The starting design was a nanobody of 120 residues, modelled against a chorismate mutase from Alphaproteobacteria with all three CDR loops lying along a helical, alanine-rich stretch.

Target sequence: MGARRKTCKDMNDVRDAIDALDREIVTLLADRLHFIGEAARIKNSRDAVRDEARIEDVIAKIRAAATATGMNPDFIEPLYRDLVERSIAHEFALFDRRHADKGSR

Starting nanobody: EVQLAESGGGLVEPGGSLRLSCAASGRTSSIFVMGWGRQAPGKQRELVATILDTGITNYVDSVKGRFTISRDNAKNTVYLQMNSLKPEDTAVYYCNAILITRGSRVEQSWGQGTQVTVSS

Co-folded model of the target and the binder:
Amino acid sequence: MGARRKTCKDMNDVRDAIDALDREIVTLLADRLHFIGEAARIKNSRDAVRDEARIEDVIAKIRAAATATGMNPDFIEPLYRDLVERSIAHEFALFDRRHADKGSR
Amino acid sequence: EVQLAESGGGLVEPGGSLRLSCAASGRTSSIFVMGWGRQAPGKQRELVATILDTGITNYVDSVKGRFTISRDNAKNTVYLQMNSLKPEDTAVYYCNAILITRGSRVEQSWGQGTQVTVSS
């Protein structure tokens, strides 16, 4: 579940809340990265790793989710585009490692 | 194209309850988020409750603990249970859908609205 949005009494409350949320965010990002690894395992060609139409679909969904949760979509989009680019780079590395063994034999 | 049909509005005393319904029809496969907005006289329309396709819900602070959004995916219908109603909840309530359409475009669709009046 998402963290409750509460009124804080002081900066210690603020920092405690942010620190707790950051641990959840990192956990969810690690889960997302696991599924990037699954994509690398399933794809049959290197050309399939980067899919521009899929990138824009992901961003559309993130912007819609931002609107639904009260976040400015312009705030999250550049952060999420960077996440997607880093995820694509990670996927290439995993794809290449997996298929290097096939090509050597 | 998505059509949204609201119902369930009315006049209620403070502290009372109402349940709004919204049925979606048309190209409903494009719907990513459903929700409810409201517009009070002289104010801008605001989203007050949303539900994502995953079931995650969000509320503005002024209605948290009093309003509950839910949905029936088989019927493409979303509900807003409004409890402990206050005069400041008086508004036209609009069903909202956020669609992701061809070309990854984000679009919003709104119903025609249903009046909710909270008065003694």

Numbering is sequential along each chain, not by an antibody scheme, and every mutation was in the nanobody. All structures and binding outcomes here were computed, and none was measured.

In CDR1, Phe32 rested on target Lys61 and Ala64, and Val33 on Ala68. In CDR2, Thr50 packed against target Ala68 and hydrogen-bonded to its backbone, while Asn58 met Thr69. CDR3 placed Ile98 on target Ala64 and Thr67, Ile100 on Ala60 and Lys61, and Val106 on Ala60. Its Ser104 touched target Glu56 and hydrogen-bonded to the Asp57 backbone.

The first mutant, Leu52→Tyr/Ile100→Gln, gave a large predicted loss. Leu52, in CDR2, had only grazed target Ala65 and Ala68, while Ile100 had covered a nonpolar patch that may suit a polar amide poorly. The mutant could not be placed reliably, so its contacts offered no explanation.

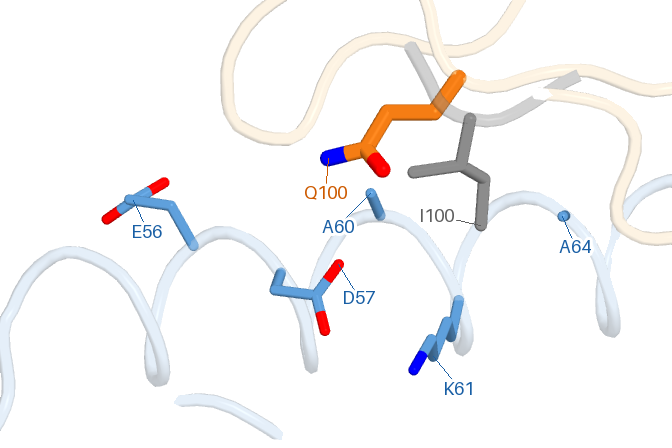
Ile100→Gln near target Ala60 and Lys61, with the old side chain gray, the new one orange and target residues blue. Throughout, dashed lines are the polar contacts of just the one model drawn; the text counts only contacts that most of the models share.

With Thr50→Leu/Ser104→Asp, computed binding fell sharply and no dependable pose emerged. Leucine lacks the hydroxyl of Thr50, a likely partner for the target's Ala68 backbone, and aspartate would bring negative charge beside target Glu56 and Asp57.

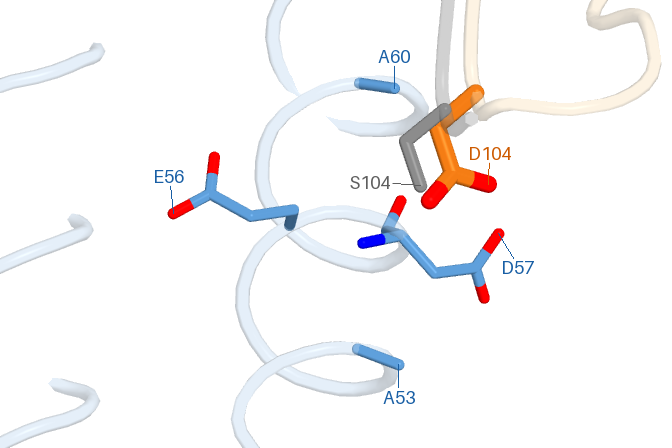
Ser104→Asp beside target Glu56 and Asp57.

Phe32→Gln/Asn58→Leu came out far behind in the prediction. It removed the ring lying on target Lys61 and Ala64 and the amide beside Thr69. With its placement uncertain, neither change could be singled out.

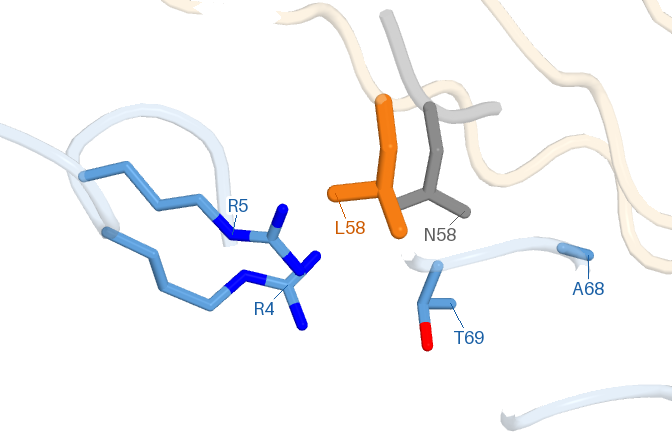
Asn58→Leu near target Arg5 and Thr69.

Leu52→Val/Ser104→Asn was expected to be a weaker binder. The shorter valine lost steady contact with the target, and Asn104 touched target Glu56 and Ala60 without serine's bond to the Asp57 backbone. New packing of Ile100 and Val106 on target Ala64 apparently did not compensate.

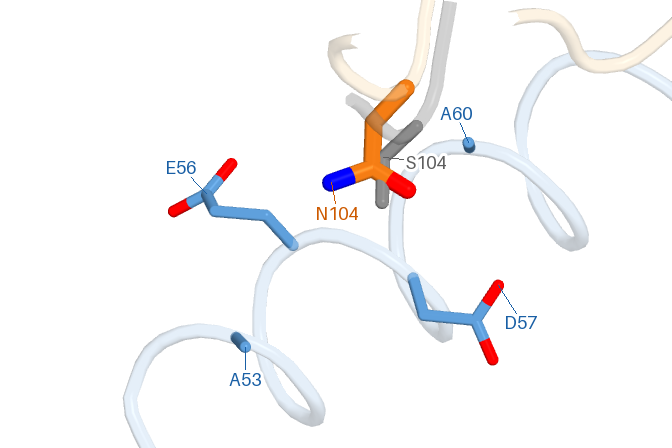
Ser104→Asn among target Glu56, Asp57 and Ala60.

For Ile100→Leu/Ser104→Thr, the predicted loss was large and the pose unresolved. Both swaps preserved chemistry but altered branching, which might matter close to the helix around target Asp57 and Ala60.

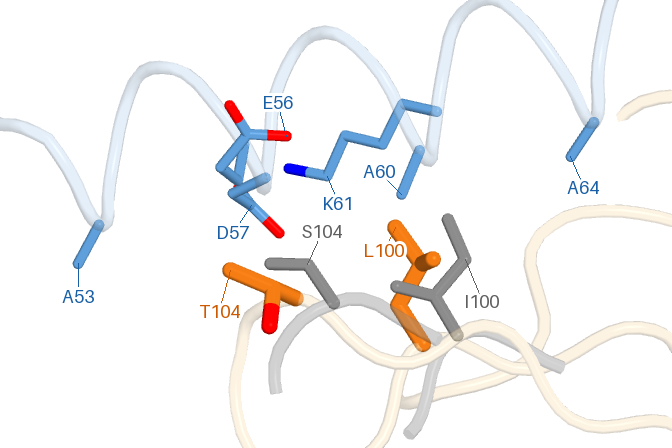
Ser104→Thr and Ile100→Leu along target Glu56, Asp57, Ala60 and Lys61.

Phe32→Leu/Ile98→Asp sent computed binding far down, leaving no trustworthy pose. Both original residues had covered target Ala64, whose methyl group could offer nothing to offset burying a carboxylate.

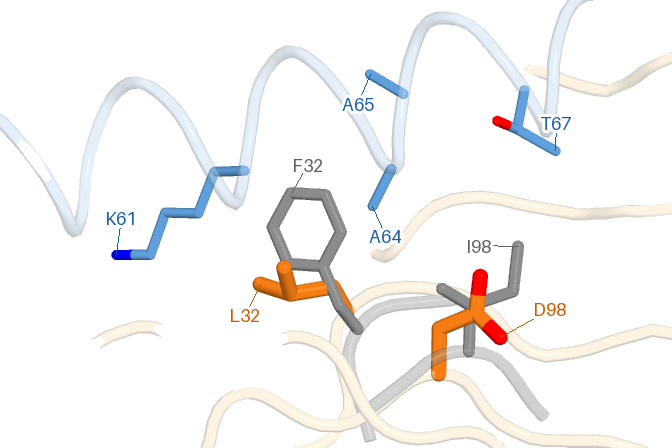
Phe32→Leu and Ile98→Asp around target Lys61, Ala64 and Thr67.

Ile100→Leu/Val106→Leu was expected to bind much more weakly. Two β-branched residues on target Ala60 had become leucines, so hydrophobicity alone seemed insufficient, although there was no reliable model to show why.

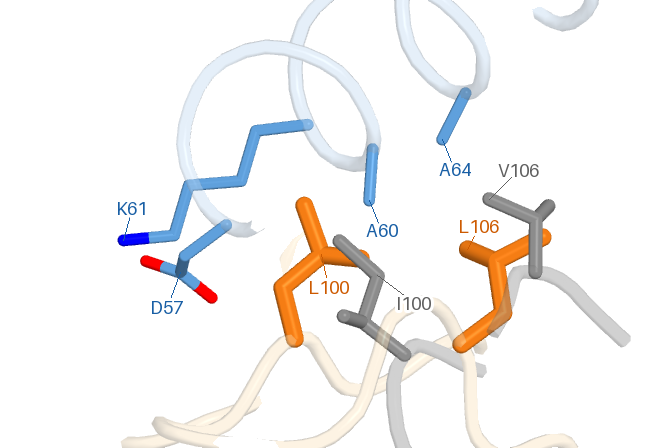
Ile100→Leu and Val106→Leu near target Ala60 and Lys61.

Ile98→Phe/Val106→Ala finished well behind in the prediction, with no settled position on the target. A ring may have crowded target Ala64 and Thr67, or alanine may have left Ala60 less covered.

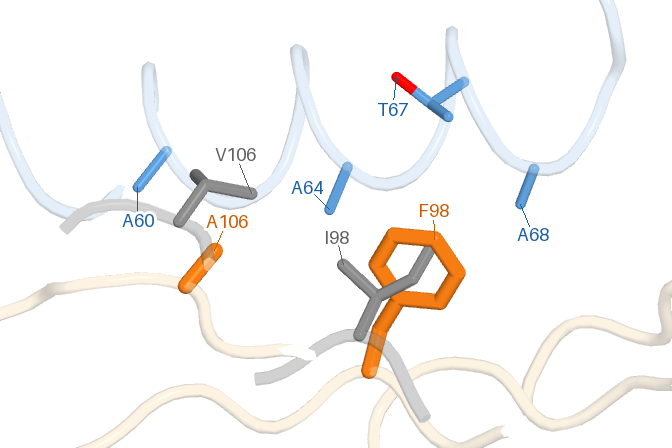
Ile98→Phe and Val106→Ala facing target Ala60, Ala64 and Thr67.

Ile100→Leu/Val106→Phe produced a large predicted loss and no credible pose. Phenylalanine may have been too bulky where valine met target Ala60. Leu100 had now accompanied several steep losses, though always with another mutation.

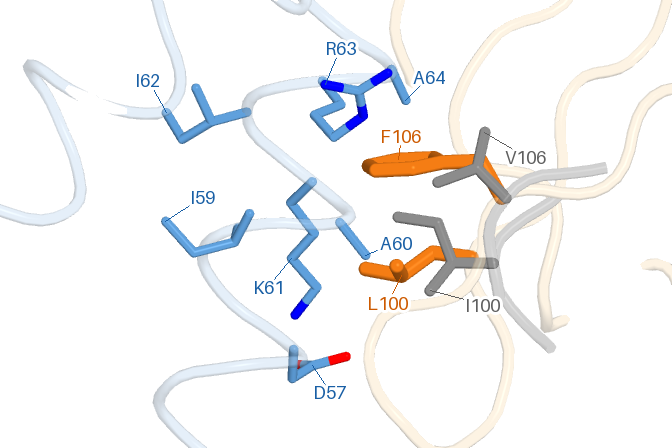
Val106→Phe and Ile100→Leu, overlaid on the earlier design's pose, near target Ala60 and Lys61.

After Thr50→Leu/Ile100→Val, computed binding dropped steeply and the placement was again uncertain. Valine kept isoleucine's branching with less reach toward target Ala60 and Lys61, while Leu50 once more removed the hydroxyl near Ala68.

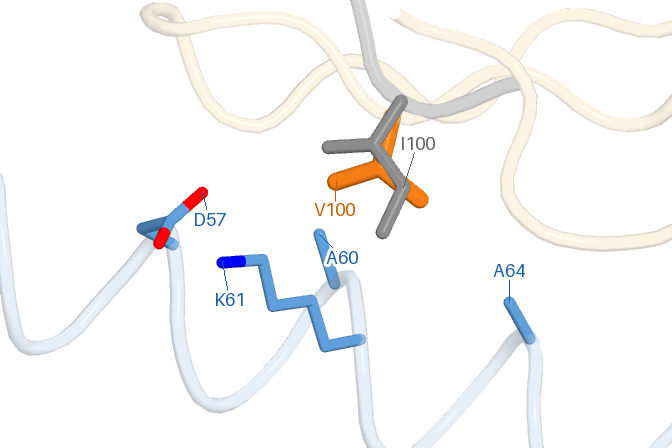
Ile100→Val beside target Ala60 and Lys61.

Phe32→Trp/Val33→Gln was expected to be a far weaker binder. It enlarged the ring on target Lys61 and Ala64 and put a polar group where valine had met Ala68. Either could have hurt, but the model was too uncertain to tell.

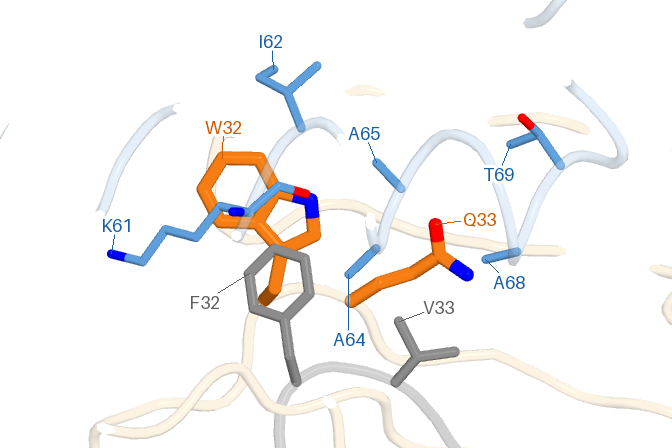
Phe32→Trp and Val33→Gln along target Lys61, Ala64 and Ala68.

Leu52→Phe/Arg105→Lys gave a predicted gain and replaced the starting design as the best design so far. Where leucine had barely reached, Phe52 packed against target Ala65, Ala68 and Thr69, whose small side chains plausibly left room for a flat ring. Neither residue at CDR3 position 105 held a steady contact, so Phe52 was the likelier cause, though it was not tested alone.

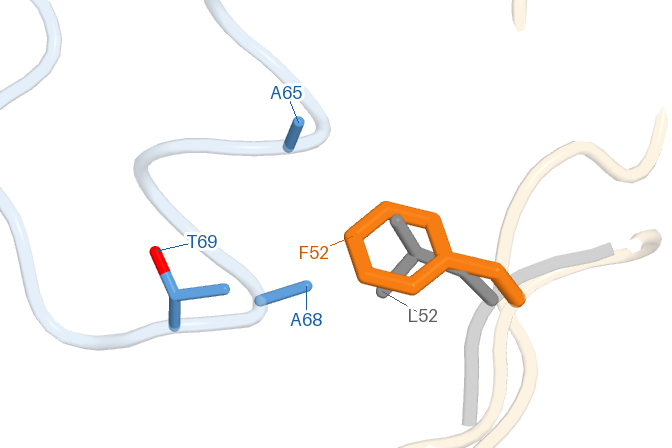
Leu52→Phe against target Ala65, Ala68 and Thr69.

On that background, Ile98→Pro/Ser104→His raised computed binding, and both mutations were carried forward. Pro98 kept contact with target Ala64 but gave up Thr67, and it may have stiffened CDR3. His104 traded serine's backbone hydrogen bond for broader packing on target Ala53, Glu56 and Asp57, an acidic patch that could suit a polar ring. Their contributions could not be separated.

In this new best design so far, Val106 also touched target Ala64, framework Leu47 rested on target Thr67, and Asn58 hydrogen-bonded to target Arg5.

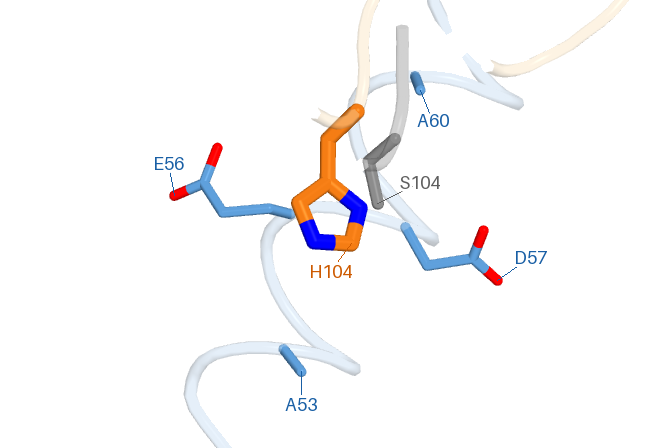
Ser104→His beside target Ala53, Glu56 and Asp57.

Thr57→Ala/Ile100→Phe came out behind that design in the prediction. The nanobody's Thr57, in CDR2, had only brushed target Gly2, and alanine made no lasting contact. Phe100 added target Ala64 to Ala60 and Lys61, but Val33 came off Ala68, His104 off Asp57 and Val106 off Ala64. The ring may have gained its contact at its neighbours' expense.

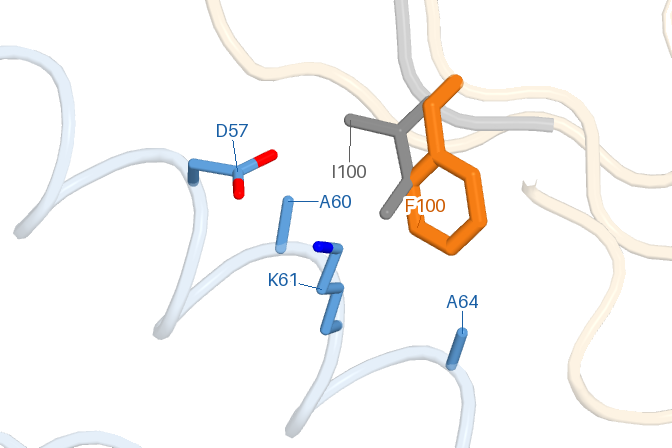
Ile100→Phe over target Ala60, Lys61 and Ala64.

His104→Gly/Val106→Ala lowered computed binding. Gly104 only skimmed target Glu56 and Ala60, and Ala106 scarcely reached Ala60 and Ala64. Shrinking both residues probably left this end of the helix too thinly covered.

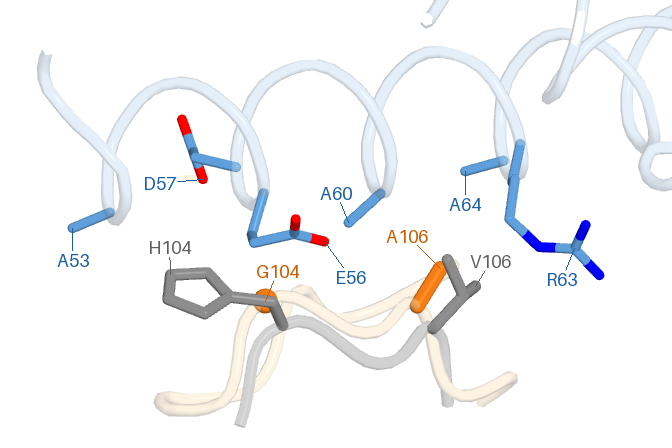
His104→Gly and Val106→Ala near target Glu56, Asp57, Ala60 and Ala64.

Phe32→Gln/Val33→Phe led to a large predicted loss. Gln32 kept target Lys61 but lost Ala64, while Phe33 spread from target Ala68 onto Ala64 and Ala65. A ring one position along apparently could not stand in for Phe32, despite its wider footprint.

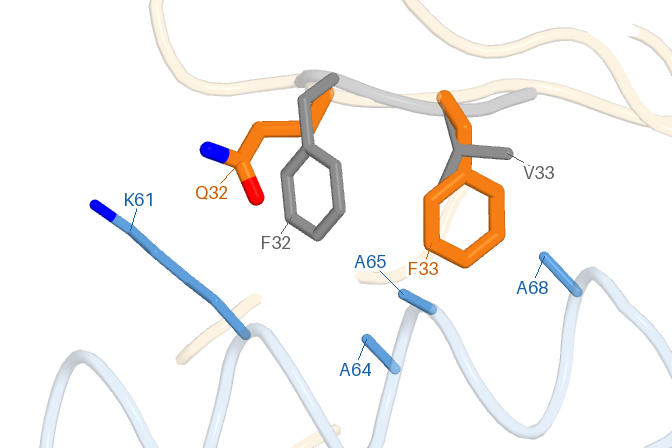
Val33→Phe and Phe32→Gln against target Lys61, Ala64, Ala65 and Ala68.

With Phe52→Leu/His104→Gly, the nanobody was expected to bind far more weakly, and it had no convincing pose. The rings on target Ala65 and Ala53, toward opposite ends of the site, were both gone. Gly104 had cost less when paired with Ala106, which suggested that Phe52 mattered.

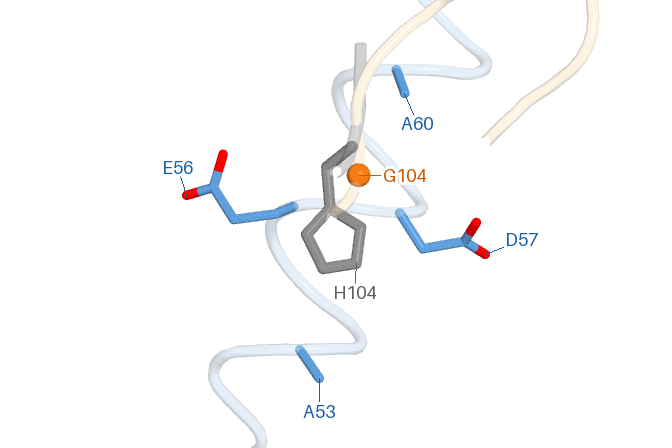
His104→Gly near target Ala53, Glu56 and Asp57.

Phe52→Leu/His104→Ser fell far behind the best design so far in the prediction. Leu52 barely met target Ala68 and Thr69, Ser104 packed only on Glu56, and Leu47 left target Thr67. These were the starting residues at 52 and 104, so Pro98 and Lys105 apparently could not sustain the predicted gains by themselves.

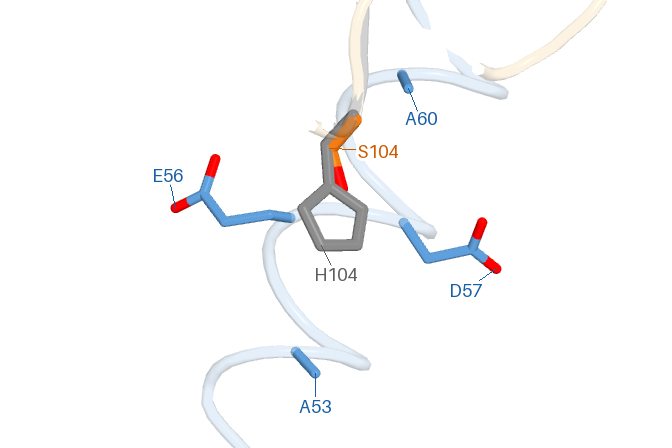
His104→Ser beside target Ala53, Glu56 and Asp57.

Asn58→Val/Ile100→Phe brought a steep fall in computed binding. Valine could not keep the hydrogen bond to target Arg5 and hardly touched Thr69, while Phe100 again reached Ala64. The nanobody's Lys64 and Gln108 picked up target Gly2 and Thr67, respectively, but Leu47 lost Thr67 and Phe52 lost Ala68, suggesting that the binder had shifted.

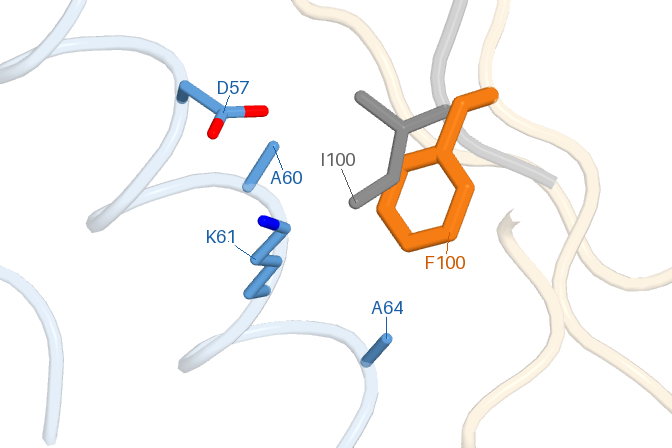
Ile100→Phe near target Ala60, Lys61 and Ala64.

The best design overall was therefore Leu52→Phe/Ile98→Pro/Ser104→His/Arg105→Lys. It came out far ahead of the start in the prediction, with a modelled interface of moderate confidence.

Final nanobody: EVQLAESGGGLVEPGGSLRLSCAASGRTSSIFVMGWGRQAPGKQRELVATIFDTGITNYVDSVKGRFTISRDNAKNTVYLQMNSLKPEDTAVYYCNAPLITRGHKVEQSWGQGTQVTVSS

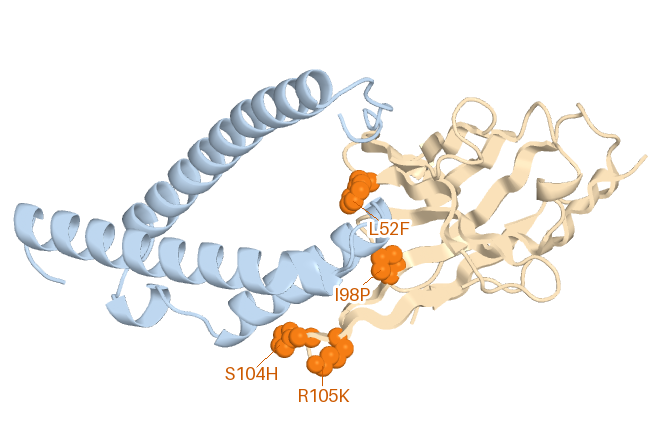
The final complex, with the target pale blue, the binder pale orange and side chains that differ from the start as orange spheres.

What the predictions favored was close, mostly nonpolar packing along the target's alanines. That meant phenylalanine at binder position 32 over target Lys61 and Ala64, and at 52 over Ala65, Ala68 and Thr69. Between and beside those rings, they favored compact residues: Val33 on target Ala68, Pro98 on Ala64, and Ile100 and Val106 around Ala60, with Leu47 on Thr67. Polar residues suited particular partners, with Thr50 at the target's Ala68 backbone, Asn58 at Arg5, and His104 across Ala53, Glu56 and Asp57.

The predictions argued against aspartate at binder positions 98 or 104, nonpolar replacements at 50 or 58, any tested substitute at 32 or 100, rings at 33, 98 or 106, and shrinking 52, 104 or 106. Since every mutation came with a partner, these preferences for single positions remained inferences.